A helical protein surface that mixes long, charged side chains with polar, aromatic and aliphatic ones poses an awkward chemical problem: a binder must cover the nonpolar parts without stranding polar groups away from water. Such a site lay on a C_GCAxxG_C_C family protein from a Candidatus Lokiarchaeota archaeon, and the binder was a nanobody.

The target sequence, possibly one domain of the protein: MSRIEEAVSYFKGNCNCAQSVLSSYSTQYGLDRDKALKISTGFGGGMARFGRTCGAVTGAYIVIGLKYGMGINNNVEAKEKTYQVIREFSERFQKSYGSVLCKELLGCDINTPEGKVYFDQNELFEKKCLQYVKNSAEILELLL

The starting nanobody: EVQLVESGGGLVQAGGSLRLSCVASGINISSDLMAWYRQPPGNERDWVATILGDGTNYADSVKGRFTVSRDNAKNTLYLQMNSLEPEDTATYYCWDHISDIWGQGTLVTVSS

Backbone model:
Amino acid sequence: MSRIEEAVSYFKGNCNCAQSVLSSYSTQYGLDRDKALKISTGFGGGMARFGRTCGAVTGAYIVIGLKYGMGINNNVEAKEKTYQVIREFSERFQKSYGSVLCKELLGCDINTPEGKVYFDQNELFEKKCLQYVKNSAEILELLL
Amino acid sequence: EVQLVESGGGLVQAGGSLRLSCVASGINISSDLMAWYRQPPGNERDWVATILGDGTNYADSVKGRFTVSRDNAKNTLYLQMNSLEPEDTATYYCWDHISDIWGQGTLVTVSS
Repeated sequence: MSRIEEAVSYFKGNCNCAQSVLSSYSTQYGLDRDKALKISTGFGGGMARFGRTCGAVTGAYIVIGLKYGMGINNNVEAKEKTYQVIREFSERFQKSYGSVLCKELLGCDINTPEGKVYFDQNELFEKKCLQYVKNSAEILELLL
Repeated sequence: EVQLVESGGGLVQAGGSLRLSCVASGINISSDLMAWYRQPPGNERDWVATILGDGTNYADSVKGRFTVSRDNAKNTLYLQMNSLEPEDTATYYCWDHISDIWGQGTLVTVSS
């Protein structure tokens, strides 16, 4: 099963967008699945349903950090590489959907009763969020 | 060499319809994420619609009026544009995610 298929499968289960993307890649970079799920929980719904950056995007940022990030060695080159890859990721996702912001991507505010009803009635989980998770993983396969 | 070539643009009256085509050569787009963008005169390029697998996504301004689809046998992406409004006037571009290339664009002009 590809990392893309794993991310999609996790999202269809009990994971939010960020958990799905991060936990599909995290173990190969030394972060166990339970910790990956915990770290990424708060990024669902565009950061705790605030409708900010999509969880599929922030989950990928964490993956990029696990691979390229500056650790305790204070390696400035690693920091700049991480920023570069994150900018490339973000540009690709933006090109795919016109935004990286969850509220804009969904066209509703899922932190309101009205927005939640709209989300459910229009099946946005299956018709939009699943595609964002898949595309995020596809971009990671191109950049990692 | 990889190319995307748009066609089907033209002049149409408000309320009318057009179908845009984007023919790919040098790549197989059958499973690719593909998008349509448009650039109104004097403005930035705006996202219109995306297709990936069976999933489609649309900008709010075109939802219900535009339909993106794909014909794998012809290696072609389509944008069916119905109930056209003068605000839809723009040069329309297709974009392929895998190759990160754009077509040359096709001009759509909607007159009132």

The structures and effects on binding described here were computed, so they are plausible estimates and not measurements. Residues are numbered sequentially along each chain, without antibody conventions.

At the start, the nanobody's framework residues Tyr37, Trp47 and Trp102 lay against the target stretch from Lys95 to Gly98. Its three binding loops also took part, CDR1 through Leu33, CDR2 through Thr50 and Asn57, and CDR3 through Trp95, His97 and Asp100. Each variant was made from the best design so far, the current lead, and compared with it.

For predicted binding to the target, G55S+H97F was detrimental. In the starting nanobody, Gly55 of CDR2 grazed target Gln131, while His97 of CDR3 lay against target Arg92 and Ile139 and made a backbone hydrogen bond to that arginine. The double mutant could not be placed reliably, and this variant alone could not show which mutation was responsible.

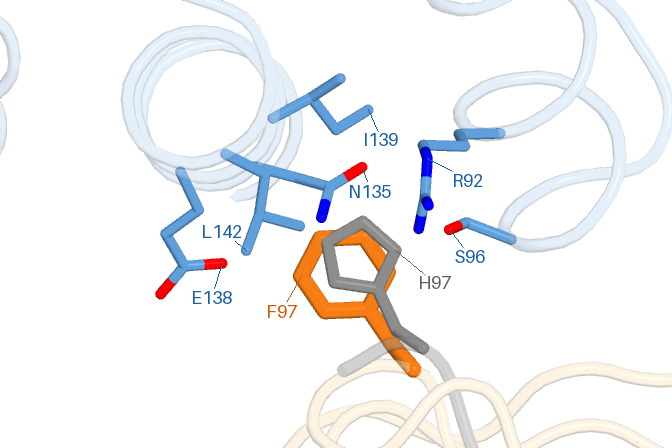
H97F is shown near target Arg92 and Ile139, with the old side chain gray, the new one orange and target residues blue. The close-ups each come from a single predicted structure, whose polar contacts are dashed; the discussion ignores those that don't recur across predictions.

When G55S was evaluated alone, the result was a tighter predicted binder than the current lead. Ser55 rested against target Gln131, and the backbone of neighboring binder Thr56 gained a hydrogen bond to the same glutamine. A small polar side chain apparently suited this spot, which implicated H97F in the preceding loss. G55S was carried forward.

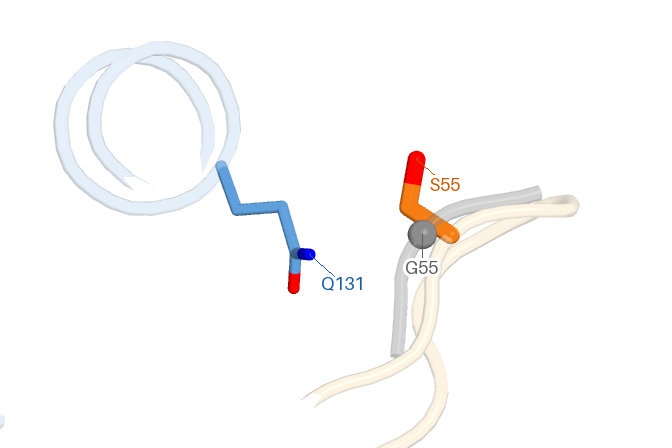
G55S is shown beside target Gln131.

The mutation H97Y was made, and the outcome was a steep decline in predicted binding. Histidine had lain against target Arg92 and Ile139, but with tyrosine no dependable binding arrangement emerged. The larger ring may have been hard to accommodate in this design, and His97 was retained.

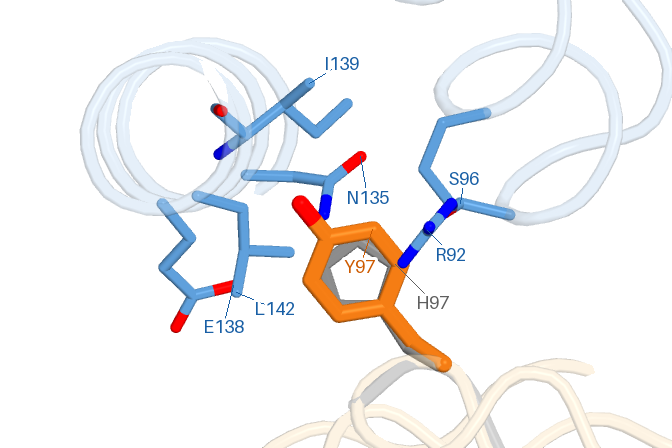
H97Y is overlaid on the earlier design's pose, near target Arg92, Ile139 and Leu142.

On the computed evidence, S55T was a loss for binding. Threonine still touched target Gln131, but the hydrogen bonds from binder Thr56 to Gln131 and from binder Asn57 to target Tyr132 disappeared. Its extra methyl group, branching close to the backbone, may have nudged CDR2 out of position. Ser55 stayed.

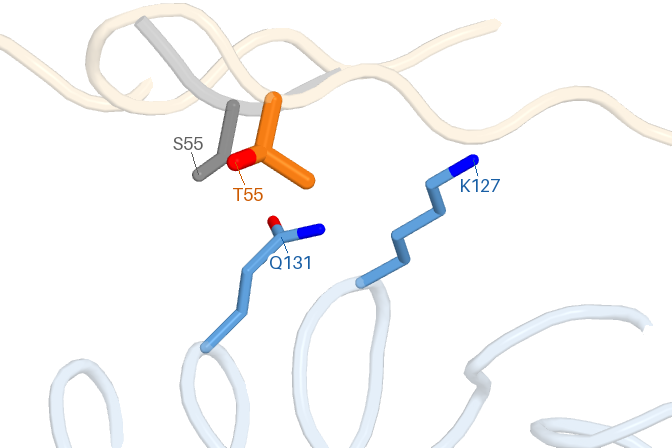
S55T is shown with target Lys127 and Gln131.

It seemed that N57I left predicted affinity much higher. In CDR2, Asn57 had touched target Tyr97 and Lys128 and hydrogen-bonded to Tyr132. Isoleucine gave up that bond and lay against target Lys128, Gln131 and Tyr132, while binder Ser55 replaced Thr56 as the hydrogen-bonding partner of Gln131. Lysine and glutamine have hydrocarbon stems, and together with a tyrosine ring these probably offered a better seat for a nonpolar side chain than for an amide. This variant became the current lead.

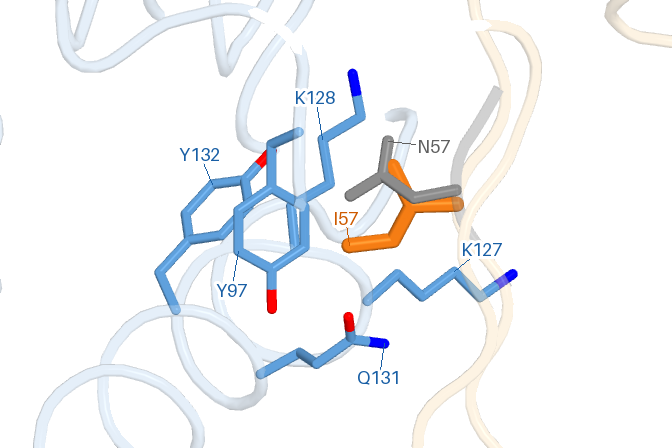
N57I is shown among target Tyr97, Lys128, Gln131 and Tyr132.

For modelled binding, L33N was strongly detrimental. Leu33 of CDR1 had covered target Ser96 and Asn135, and the asparagine variant had no well-defined position on the target. The two side chains are similar in size, so leucine's nonpolar character probably mattered, even against polar neighbors. Leucine was kept.

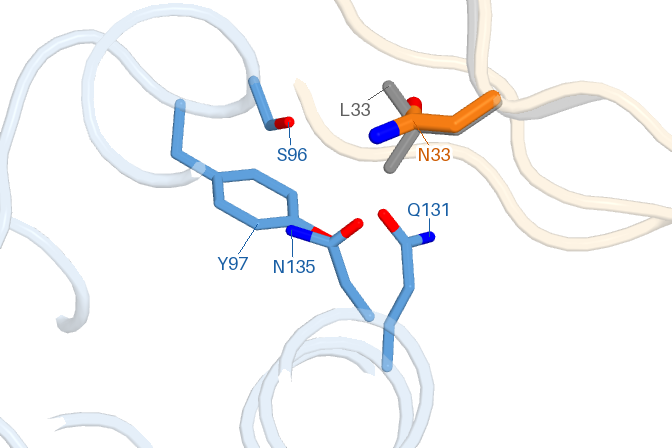
L33N is overlaid on the earlier design's pose, near target Ser96 and Asn135.

Evaluation of T50L gave a far looser predicted binder than the current lead. Thr50 of CDR2 had hydrogen-bonded to the backbone of target Ser96 while resting on Tyr97. Leucine is bulkier and has no hydroxyl, and either difference could explain why no credible complex was found. The mutation was dropped.

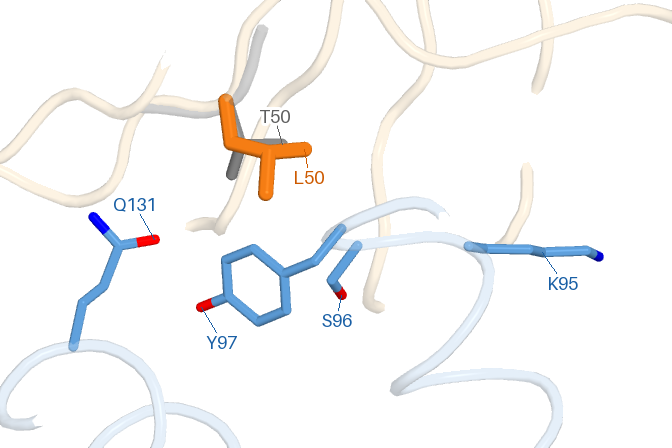
T50L is superimposed on the earlier design's pose, beside target Ser96 and Tyr97.

The binder was changed by L52F, and predicted binding declined. Leu52 of CDR2 had contacted target Gln131, Lys134, Asn135 and Glu138, whereas phenylalanine met Tyr97, Lys128, Gln131 and Tyr132 as the nanobody shifted. Some new contacts formed, but binder Tyr37 lost its hold on target Gln94 and Lys95, and binder Leu33 left target Asn135. The ring seemed to fit only at the expense of other parts of the interface, and it was not adopted.

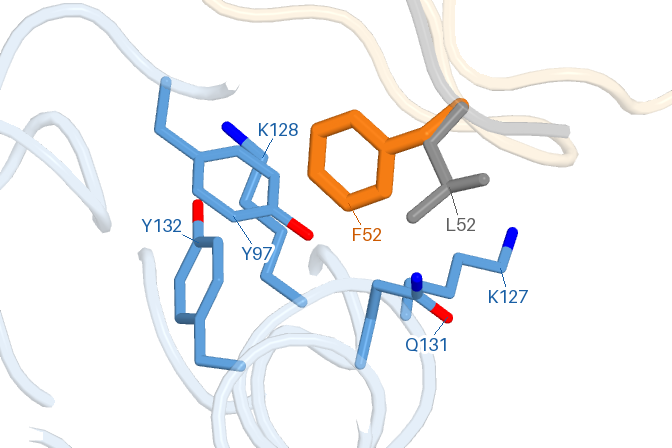
L52F is shown near target Tyr97, Lys128, Gln131 and Tyr132, with the old binder laid onto the new pose.

Judged by the prediction, H97F+I98K was a gain for binding. In CDR3, Phe97 preserved histidine's contacts with target Arg92 and Ile139, including the backbone hydrogen bond, and also reached Glu138 and Leu142. Binder Ile98 had only brushed target Arg92 and Leu142, and Lys98 brushed Arg92 alone. Elsewhere, binder Ile57 gained contact with target Tyr97, and binder Trp95 with target Arg92.

Wider nonpolar coverage was a plausible benefit, but H97F had appeared harmful earlier. Either Lys98 or the intervening N57I might have made the difference, so the credit belonged to the pair. Both mutations entered the current lead.

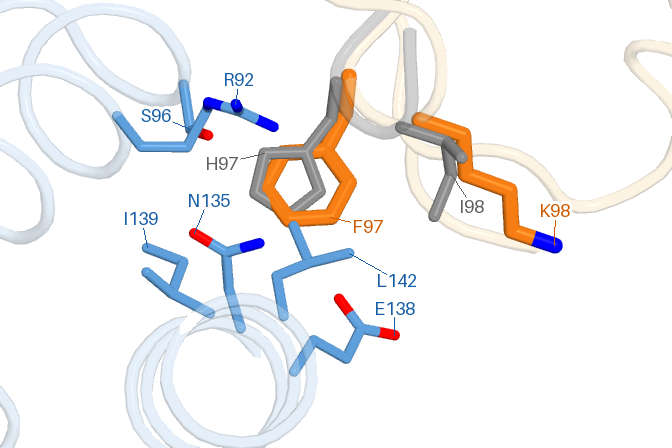
H97F+I98K is shown with target Arg92, Glu138, Ile139 and Leu142.

W95N appeared to leave the expected affinity much lower. Trp95 of CDR3 had spread across target Arg92, Lys95 and Ser96, and without it the nanobody's placement became uncertain. An indole offers a broad face to the long side chains of arginine and lysine, which a small amide probably could not replace. Trp95 remained.

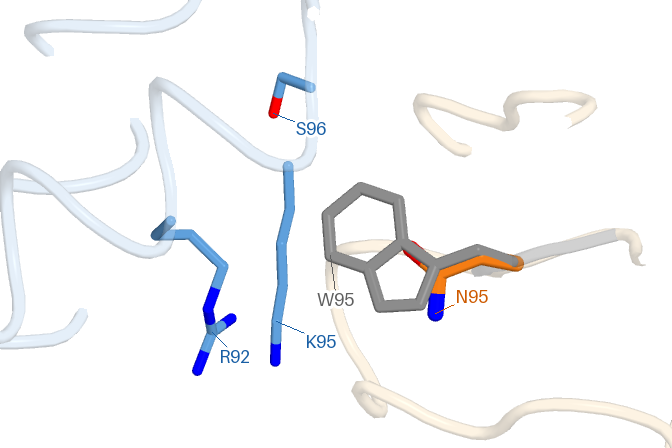
W95N is overlaid on the earlier design's pose, against target Arg92, Lys95 and Ser96.

For computed binding, L33E was severely detrimental. Leucine had lain on target Ser96 and Asn135, and glutamate, like asparagine before it, gave no trustworthy complex. Removing a carboxylate from water is costly, which may have compounded the loss of nonpolar surface. The current lead was unchanged.

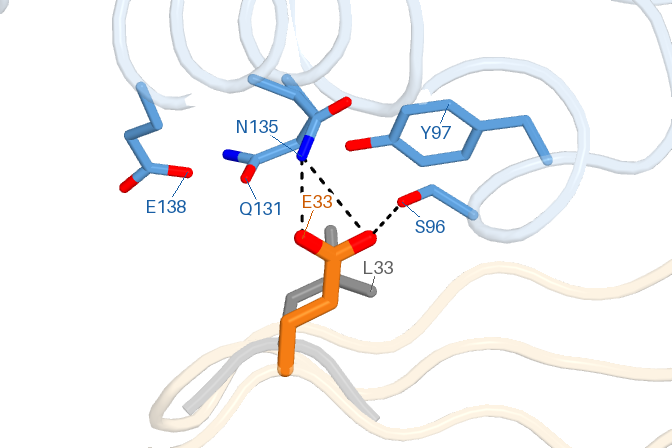
L33E is shown near target Ser96, Tyr97 and Asn135.

When L52S was evaluated, the nanobody was predicted to bind more tightly than the current lead. Leu52 had by now been resting on target Gln131 and Lys134, whereas serine scarcely reached Gln131. Binder Ser55 exchanged its hydrogen bonds to that glutamine for simple packing, and binder Trp47 lost a hydrogen bond to the backbone of target Ser96. These contacts did not explain the gain, although relief of crowding would fit the poorer result with phenylalanine. L52S was carried forward.

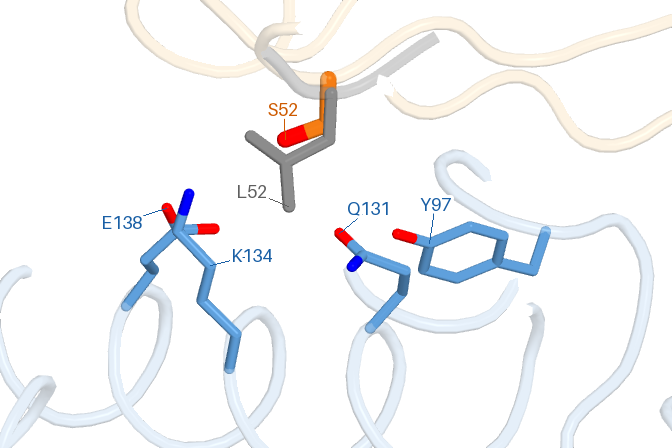
L52S is shown with target Gln131 and Lys134.

The mutations W95E+K98Y were introduced, and modelled binding fell sharply. Binder Trp95 had covered target Arg92, Lys95 and Ser96, while binder Lys98 only skimmed Arg92. The variant found no reliable position, even though glutamate might have paired with those basic residues. Loss of the indole was the likelier cause in view of W95N, but K98Y was not tested alone. Neither was kept.

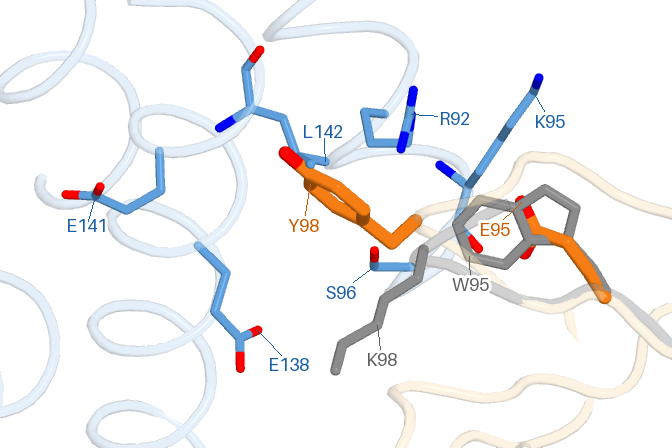
W95E+K98Y is overlaid on the earlier design's pose, near target Arg92, Lys95 and Leu142.

As computed, T50Y was a large loss for binding. Threonine had joined the backbone of target Ser96 and touched Tyr97, but the tyrosine variant could not be positioned with confidence. Tyrosine also has a hydroxyl, though at the far end of a large ring. Together with T50L, this suggested room for only a short side chain, and Thr50 stayed.

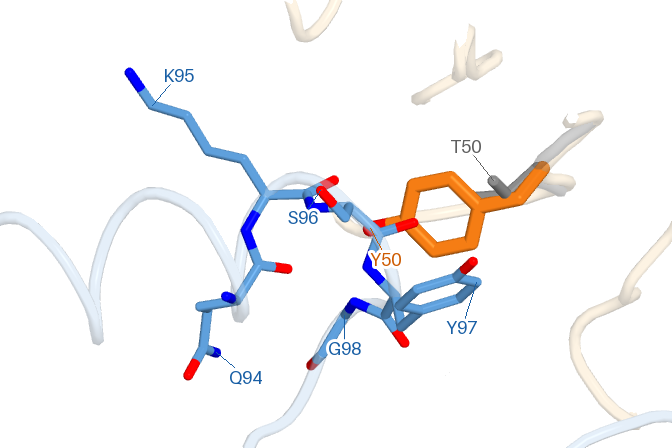
T50Y is superimposed on the earlier design's pose, beside target Lys95, Ser96 and Tyr97.

It seemed that L33F left predicted affinity far lower. Leucine had touched target Ser96, Tyr97 and Asn135. Phenylalanine lost Ser96 and extended to Lys134 and Glu138, while binder Trp47 regained its hydrogen bond to the backbone of target Ser96. The contacts did not readily account for so large a loss, though a flat ring may have fitted less well than a branched chain. Leu33 was retained.

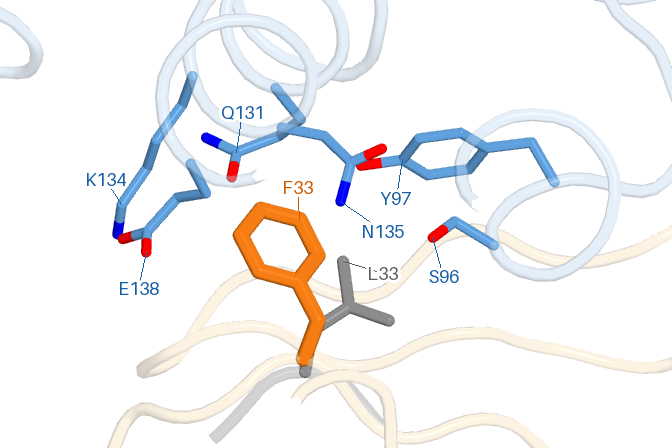
L33F is shown among target Ser96, Tyr97, Lys134, Asn135 and Glu138.

For predicted binding, F97Y was detrimental. Tyrosine still lay on target Glu138, Ile139 and Leu142, but lost phenylalanine's packing and backbone hydrogen bond with Arg92. Binder Ile57 also parted from target Tyr132. Accommodating the added hydroxyl may have displaced the loop, and Phe97 was kept.

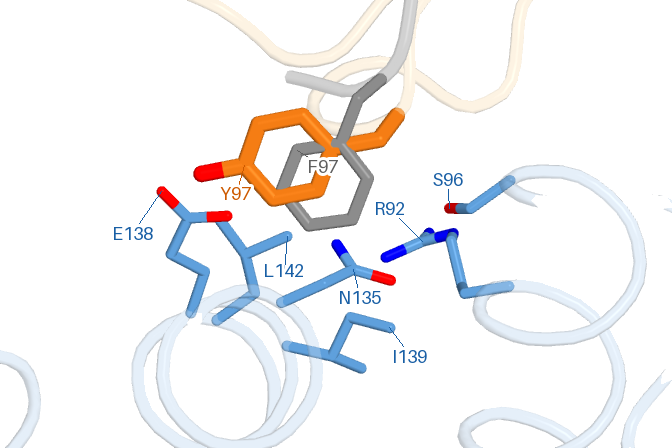
F97Y is shown with target Arg92, Glu138, Ile139 and Leu142.

The best design overall carried L52S+G55S+N57I+H97F+I98K. It was predicted to bind far better than the starting nanobody, and its interface was modelled with confidence.

Its sequence: EVQLVESGGGLVQAGGSLRLSCVASGINISSDLMAWYRQPPGNERDWVATISGDSTIYADSVKGRFTVSRDNAKNTLYLQMNSLEPEDTATYYCWDFKSDIWGQGTLVTVSS

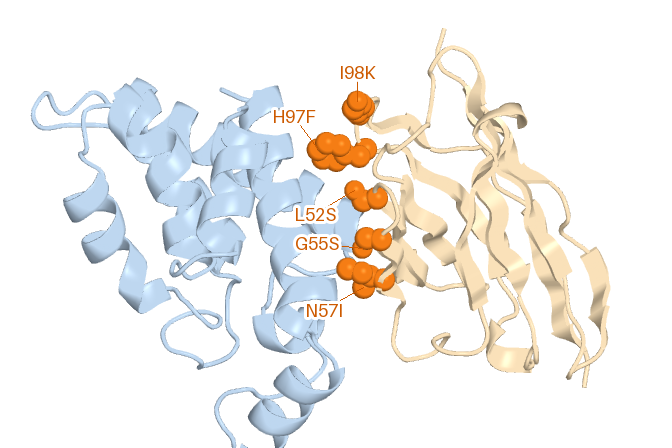
The whole final complex is shown with the target pale blue, the binder pale orange and the side chains that differ from the start as orange spheres.

The predictions favored a binder that preserved its hold on the target stretch from Arg92 to Gly98. This called for aliphatic leucine at binder position 33, short, hydrogen-bonding threonine at 50 and the broad ring of tryptophan at 95. Binder Tyr37, Trp47 and Trp102 added packing, and Asp100 formed salt bridges with target Arg92 and Lys95, although these binder positions were never varied.

Around target Gln131 and Tyr132, the predictions favored nonpolar isoleucine at binder position 57, accompanied by small serines at 52 and 55. Over target Ile139 and Leu142 they favored binder Phe97, but only in designs that also carried Ile57 and Lys98. The changes to avoid were polar, charged or aromatic replacements at 33, bulk at 50 and 52, branching at 55, loss of the ring at 95 and tyrosine at 97.